# Designing a minibinder against the nitrite reductase small subunit

The target is the nitrite reductase (NAD(P)H) small subunit from Paenibacillaceae.

Target sequence: MLDAGKPDEYPIGLGREVRAGSLSVAVFRASGGRWYALENKTPHAKGGSLAEAIVSGDYLYCPVRDLKIALGSGEVQAPDTGQVRTFDIRVEDNRVRISIPKQS

Starting minibinder: MIKFLKKLDKDSPADRKFINLIKFFIKQFKQRIGEELVPKFEKELDKKLQKYGKDNAFEVIKEVMKEFGIDDPELEADIKQNYDIFLELKKQE

Predicted complex (target, then binder):
């Protein structure tokens, strides 16, 4: 489990980068007590940080390529295409914890 | 075209958040007013941002929404949420 700090560090709508080795994860707190973790990489070649995107409801708006991305699934919304990797996230013992798949 | 955004410092986290917020607002608002009004909307938004600055931009956005006859509480709430993040980032600079 990756530890991303305390819930109080995340105002609603704020995205934060949390690193796990070479993996960069964007963590978002949304309204309604919902939390999301996505790979901090836009789905297009131009790159850029997804953590700076605008949270609107259950979606991210990424202004670099004018993309709308569903927070829960990581799916880029029509008319565009693409997918962002998502990770399980939960708040437990006043800590934000993210499940990063480990192979053994 | 929003010329006001060209004045902002892209090395500032607060200014980057503000730029992203204005781009978000423009995208959402275009869907509500249709294409033929877009040039007038962008001109009016830029004029007000030039006059009142980023520290009054939430009031500017509300005024522009009203002027174009758009009453969208969900959009307004999304803007307010992200504008408050901008203000917080600015305090930290």

All structures and effects on binding described here are computed rather than measured, so they are best read as plausible estimates.

## Trial 1: asparagine 82 to tyrosine

Changing the binder's asparagine 82 to tyrosine gives a far poorer predicted binder than the starting design. Asn82, in helix 5, rests against the target's Ile54 and hydrogen bonds to the backbone of the adjacent Val55. With tyrosine, the binder can no longer be placed reliably on the target. A bulky ring probably cannot fit where a short amide approaches the target's strand so closely. The starting design remains the current lead.

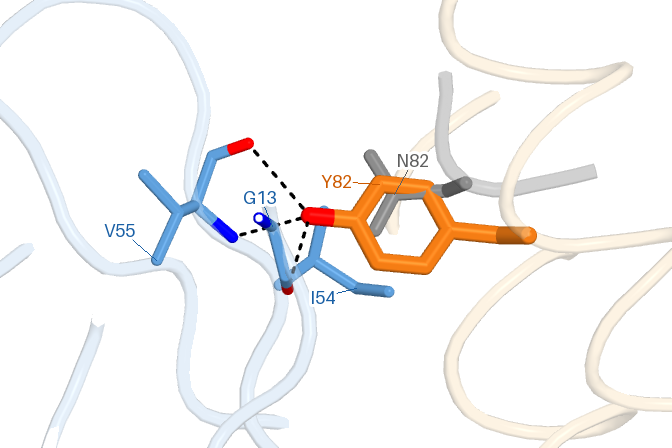
Asparagine 82 to tyrosine, with the old side chain in gray, the new one in orange, and the target's Gly13, Ile54 and Val55 in blue. Here and below, any dashes link polar atoms that lie close in one sampled model; a bond that most other predictions lack is treated as absent in the text.

## Trial 2: lysine 17 to histidine

The substitution of lysine 17 to histidine, in helix 2, is predicted to stabilize the complex. Lys17 lies against the target's Ile54, whereas histidine only grazes that residue and nearby Glu52. Elsewhere, the binder's Leu89 gains contact with the target's Leu14. The local contacts do not explain the gain, though a small shift that brings the two leucines together may contribute. His17 is carried forward.

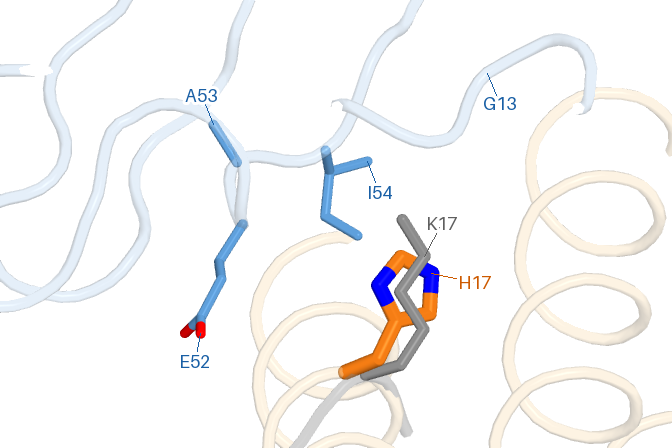
Lysine 17 to histidine, beside the target's Glu52, Ala53 and Ile54.

## Trial 3: phenylalanine 24 to asparagine

With phenylalanine 24 changed to asparagine, the design is predicted to bind far worse than the current lead. From helix 2, Phe24 covers a strand surface formed by the target's Ile54, Ser56 and Tyr61. The variant has no dependable bound arrangement, presumably because a small polar amide cannot replace a broad ring on this largely hydrophobic patch. Phe24 stays.

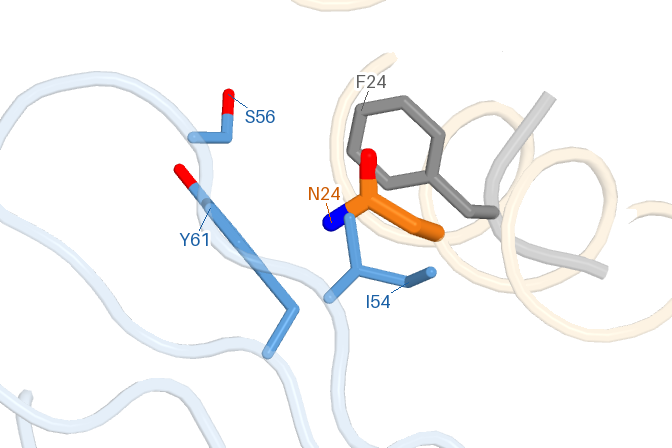
Phenylalanine 24 to asparagine, with the target's Ile54, Ser56 and Tyr61.

## Trial 4: asparagine 20 to tryptophan and glutamine 81 to glutamate

Together, asparagine 20 to tryptophan and glutamine 81 to glutamate are predicted to destabilize the complex severely. Asn20, in helix 2, hydrogen bonds to the target's backbone at Glu52 and nestles against its Ile54 and Pro63. Gln81, in helix 5, only brushes the target's Gly13 and Val55.

How the variant docks is uncertain. Crowding by tryptophan is a plausible cause, but the new negative charge could also matter, and this trial cannot separate them. Neither substitution is kept.

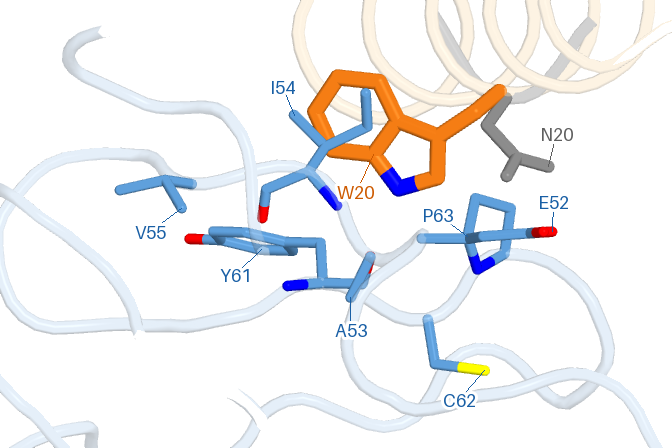
Asparagine 20 to tryptophan, with the variant laid onto the earlier design's pose near the target's Glu52, Ile54 and Pro63.

## Trial 5: isoleucine 85 to threonine

Changing isoleucine 85 to threonine makes a poorer predicted binder. Ile85, in helix 5, sits against Gly13 and Leu14 in a target loop, and threonine keeps only the leucine contact. Being smaller and more polar, it probably covers this loop less effectively. The current lead retains Ile85.

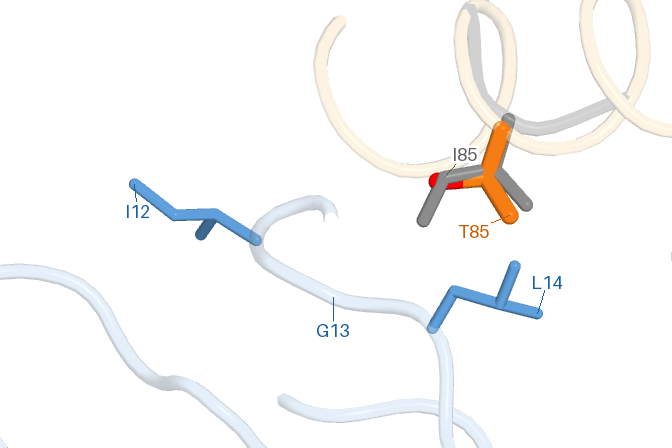
Isoleucine 85 to threonine, next to the target's Ile12, Gly13 and Leu14.

## Trial 6: asparagine 20 to lysine

The variant with asparagine 20 changed to lysine is predicted to bind far worse. Asparagine supplies a hydrogen bond to the target's Glu52 backbone and close packing with its Ile54 and Pro63, while the lysine variant finds no convincing placement. Lysine might seem a natural partner for a glutamate, but the existing bond is to the main chain. Both this result and the tryptophan pair fit a site that needs a compact polar group. Asn20 is kept.

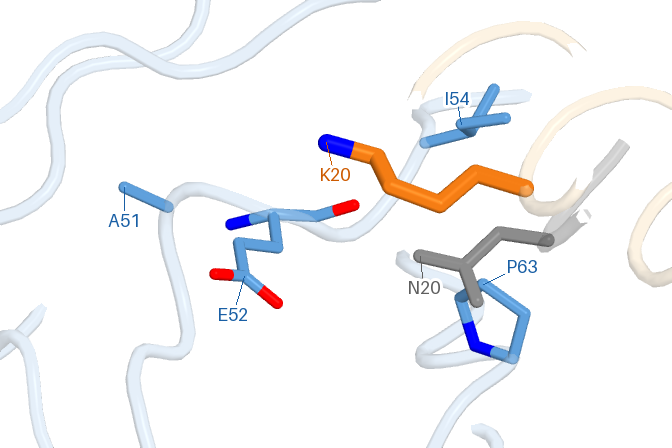
Asparagine 20 to lysine, among the target's Ala51, Glu52, Ile54 and Pro63.

## Trial 7: lysine 23 to alanine and aspartate 78 to tyrosine

Combining lysine 23 to alanine with aspartate 78 to tyrosine yields a far poorer predicted binder. Lys23, in helix 2, leans on the target's Pro63, and Asp78, in helix 5, touches and hydrogen bonds to the target's Ser56. The variant's position is too uncertain to assign new contacts. Alanine may give up useful packing, tyrosine may crowd a short polar contact, or both. The pair is discarded.

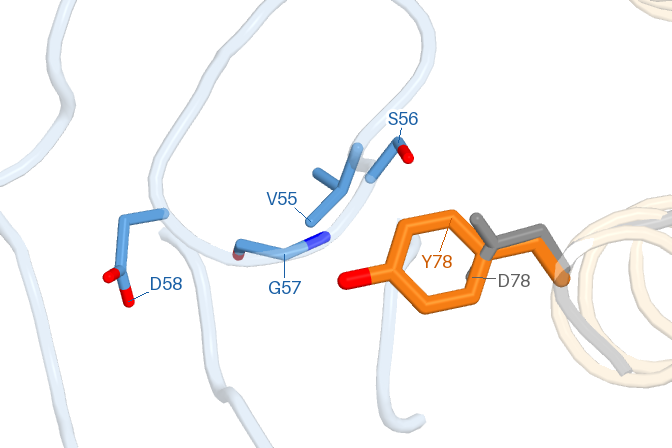
Aspartate 78 to tyrosine, with the variant superimposed on the earlier design's pose beside the target's Val55, Ser56, Gly57 and Asp58.

## Trial 8: asparagine 82 to serine and leucine 89 to glutamine

Two helix 5 substitutions, asparagine 82 to serine and leucine 89 to glutamine, are predicted to destabilize the complex greatly. In the current lead, Asn82 packs against the target's Ile54 and Leu89 against the target's Leu14. Both contacts become marginal in the variant. Serine is probably too short and glutamine too polar for these hydrophobic partners, although their shares of the loss are unknown. Neither is carried forward.

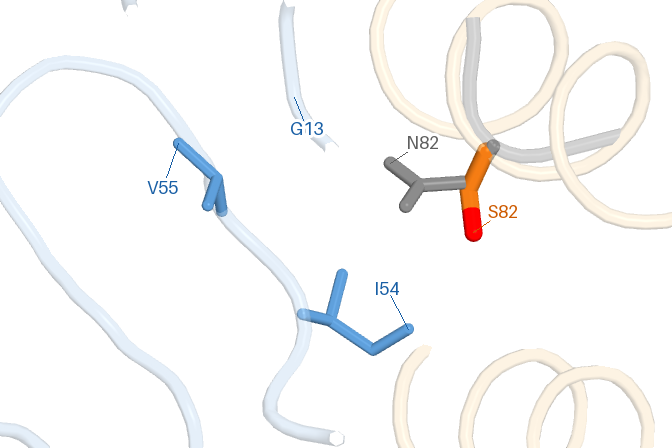
Asparagine 82 to serine, with the target's Gly13, Ile54 and Val55.

## Trial 9: asparagine 82 to leucine

Changing asparagine 82 to leucine produces a design predicted to bind far worse. Leucine is close to asparagine in size and might be expected to preserve the contact with the target's Ile54, yet no reliable complex emerges. Taken with tyrosine and serine, this suggests that the site needs both the shape and the polarity of asparagine. Its hydrogen bond to the target's Val55 is not evident in the current lead, so that bond alone is an incomplete explanation. Asn82 stays.

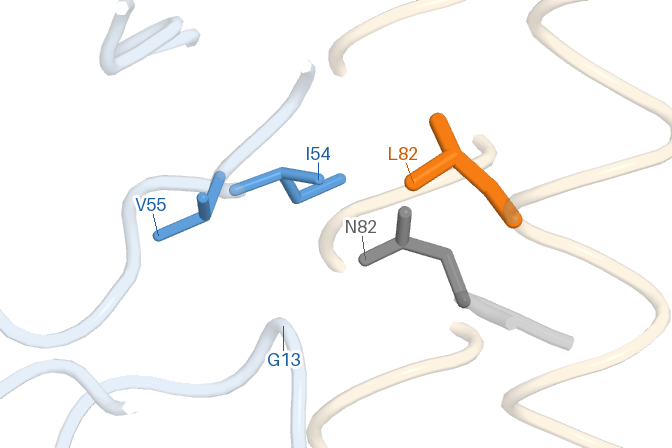
Asparagine 82 to leucine, near the target's Gly13, Ile54 and Val55.

## Trial 10: proline 13 to arginine

The substitution of the binder's proline 13 to arginine gives a better predicted binder. Pro13, in helix 2, has no lasting contact with the target. Arginine reaches the target's Glu52, lies along it and forms a salt bridge. The gain probably comes from offering this acidic loop residue another positive partner alongside the binder's Arg16. Arg13 joins His17 in the current lead.

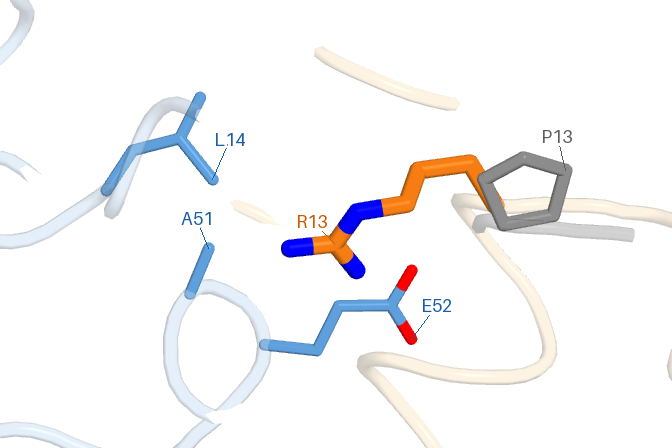
Proline 13 to arginine, beside the target's Leu14, Ala51 and Glu52.

## Trial 11: arginine 13 to serine

With arginine 13 changed to serine, the design is predicted to bind worse. The short, neutral serine loses both the packing and the salt bridge with the target's Glu52. This suggests that the earlier gain comes from what arginine adds, beyond simply removing proline. Arg13 is retained.

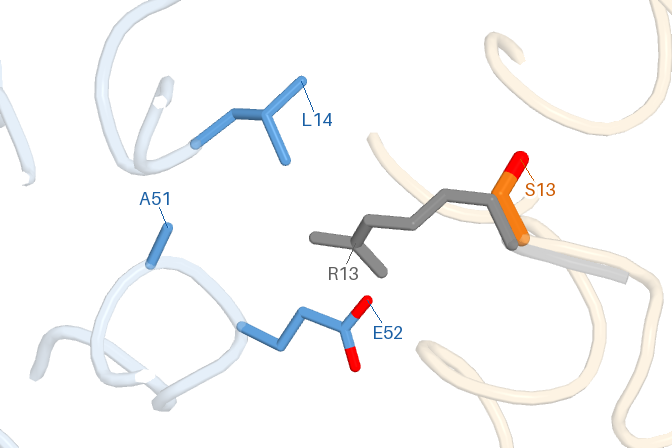
Arginine 13 to serine, with the target's Leu14, Ala51 and Glu52.

## Trial 12: arginine 13 to tyrosine

Changing arginine 13 to tyrosine is predicted to destabilize the complex. Tyrosine still rests against the target's Glu52, but it cannot form arginine's salt bridge. Since contact alone does not match arginine, positive charge is the likely advantage at this position. The current lead is unchanged.

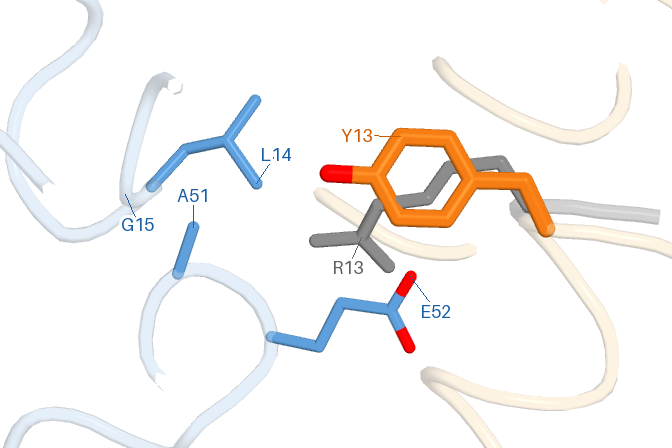
Arginine 13 to tyrosine, near the target's Leu14, Gly15, Ala51 and Glu52.

## Trial 13: lysine 30 to arginine and glutamine 81 to methionine

The design carrying lysine 30 to arginine and glutamine 81 to methionine is predicted to bind better. Position 30, in helix 2, makes no persistent target contact with either side chain. Gln81 only skims the target's Ile12, Gly13 and Val55, whereas methionine settles against Ile12 and Gly13.

Elsewhere, the binder's His17 now packs against the target's Ile54, and its Asn82 recovers the hydrogen bond to the target's Val55 backbone. The binder's Lys27 loses packing with the target's Asp66 but keeps their salt bridge. A flexible hydrophobic side chain on the loop is the likelier source of the gain, though Arg30 cannot be excluded. Both substitutions are carried forward.

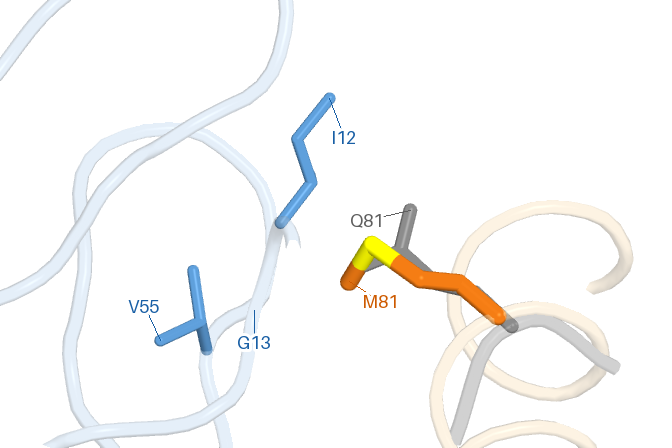
Glutamine 81 to methionine, with the target's Ile12, Gly13 and Val55.

## Trial 14: lysine 27 to tryptophan and isoleucine 79 to valine

Pairing lysine 27 to tryptophan with isoleucine 79 to valine gives a poorer predicted binder. Lys27, in helix 2, lies against the target's Tyr61 and forms a salt bridge with its Asp66. Tryptophan touches both, plus the target's Leu67, but has no charge. Position 79, in helix 5, has no stable target contact before or after.

The binder also loses the His17 packing and Asn82 hydrogen bond just gained. Broader contact may fail to repay these losses and the missing salt bridge, although valine could also act by altering the binder's own packing. Both substitutions are dropped.

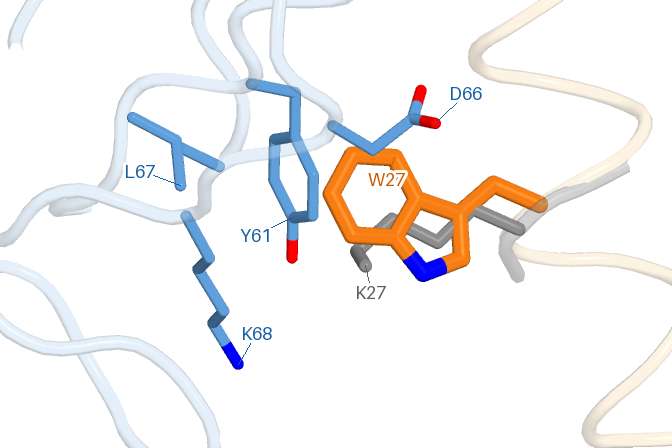
Lysine 27 to tryptophan, beside the target's Tyr61, Asp66, Leu67 and Lys68.

## Trial 15: isoleucine 70 to leucine

After isoleucine 70 is changed to leucine, the design is predicted to bind about as well as the current lead. Neither side chain in this binder loop engages the target consistently. The binder's Gln28 gains contact with the target's Tyr61, without evident benefit. Ile70 stays.

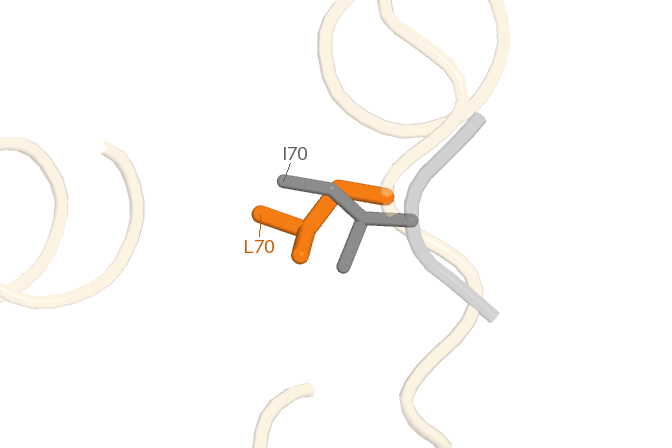
Isoleucine 70 to leucine, with no target residue close enough to be drawn.

## Trial 16: glutamate 93 to glutamine

Changing glutamate 93 to glutamine is predicted to leave the stability of the complex essentially unchanged. This C-terminal binder residue makes no sustained target contact in either form, so its charge probably matters little. Glu93 is kept.

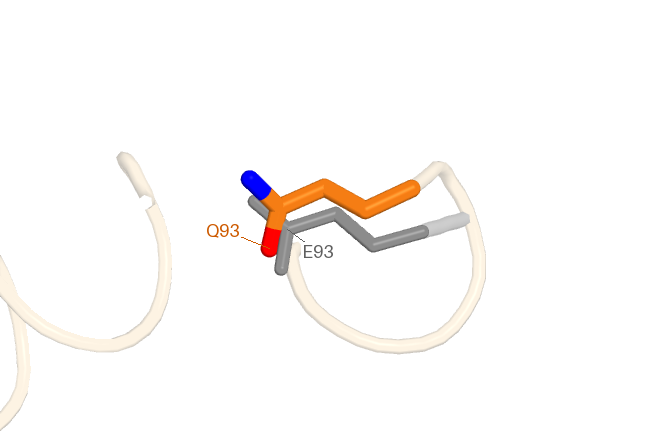
Glutamate 93 to glutamine, with no target residue near enough to appear.

## The resulting design

The best design overall comes from trial 13 and is a far better predicted binder than the start, with a confidently modelled interface. It carries proline 13 to arginine, lysine 17 to histidine, lysine 30 to arginine and glutamine 81 to methionine.

Final sequence: MIKFLKKLDKDSRADRHFINLIKFFIKQFRQRIGEELVPKFEKELDKKLQKYGKDNAFEVIKEVMKEFGIDDPELEADIKMNYDIFLELKKQE

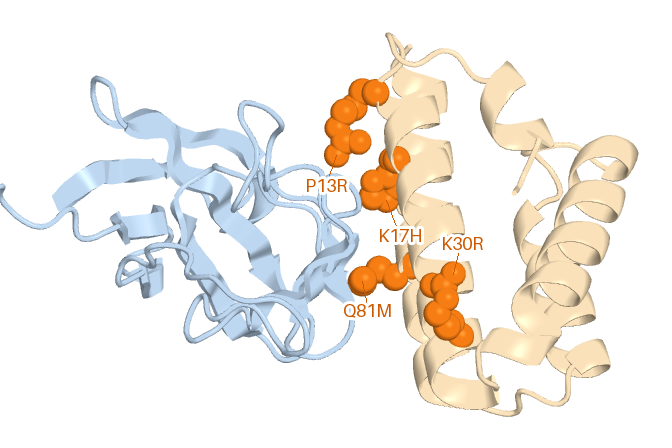
The whole final complex, with the target in pale blue, the binder in pale orange, and side chains that differ from the start as orange spheres.

## What this target wants from a binder

The predictions favor a binder whose helices 2 and 5 meet around the target's strand from Ile54 to Ser56. Here the binder uses aromatic Phe24 to cover the target's Ile54 and Tyr61, and short polar side chains for hydrogen bonds: Asn20 and Asn82 to the target's backbone, and Asp78 to its Ser56. The binder's His17, Lys23 and Gln28 add contacts with the target's Ile54, Pro63 and Tyr61, respectively.

Around this center, the predictions favor positive side chains facing the target's acidic residues, with Arg13 and Arg16 toward Glu52 and Lys27 toward Asp66. They also favor hydrophobic binder residues, Met81, Ile85 and Leu89, along the target's loop from Ile12 to Leu14.

The clearest changes to avoid for predicted binding are replacing either central asparagine, making Phe24 or Ile85 smaller and more polar, and removing the charge of Arg13. The preferences at binder positions 23, 27, 78, 81 and 89 are less certain, because they rest on paired substitutions.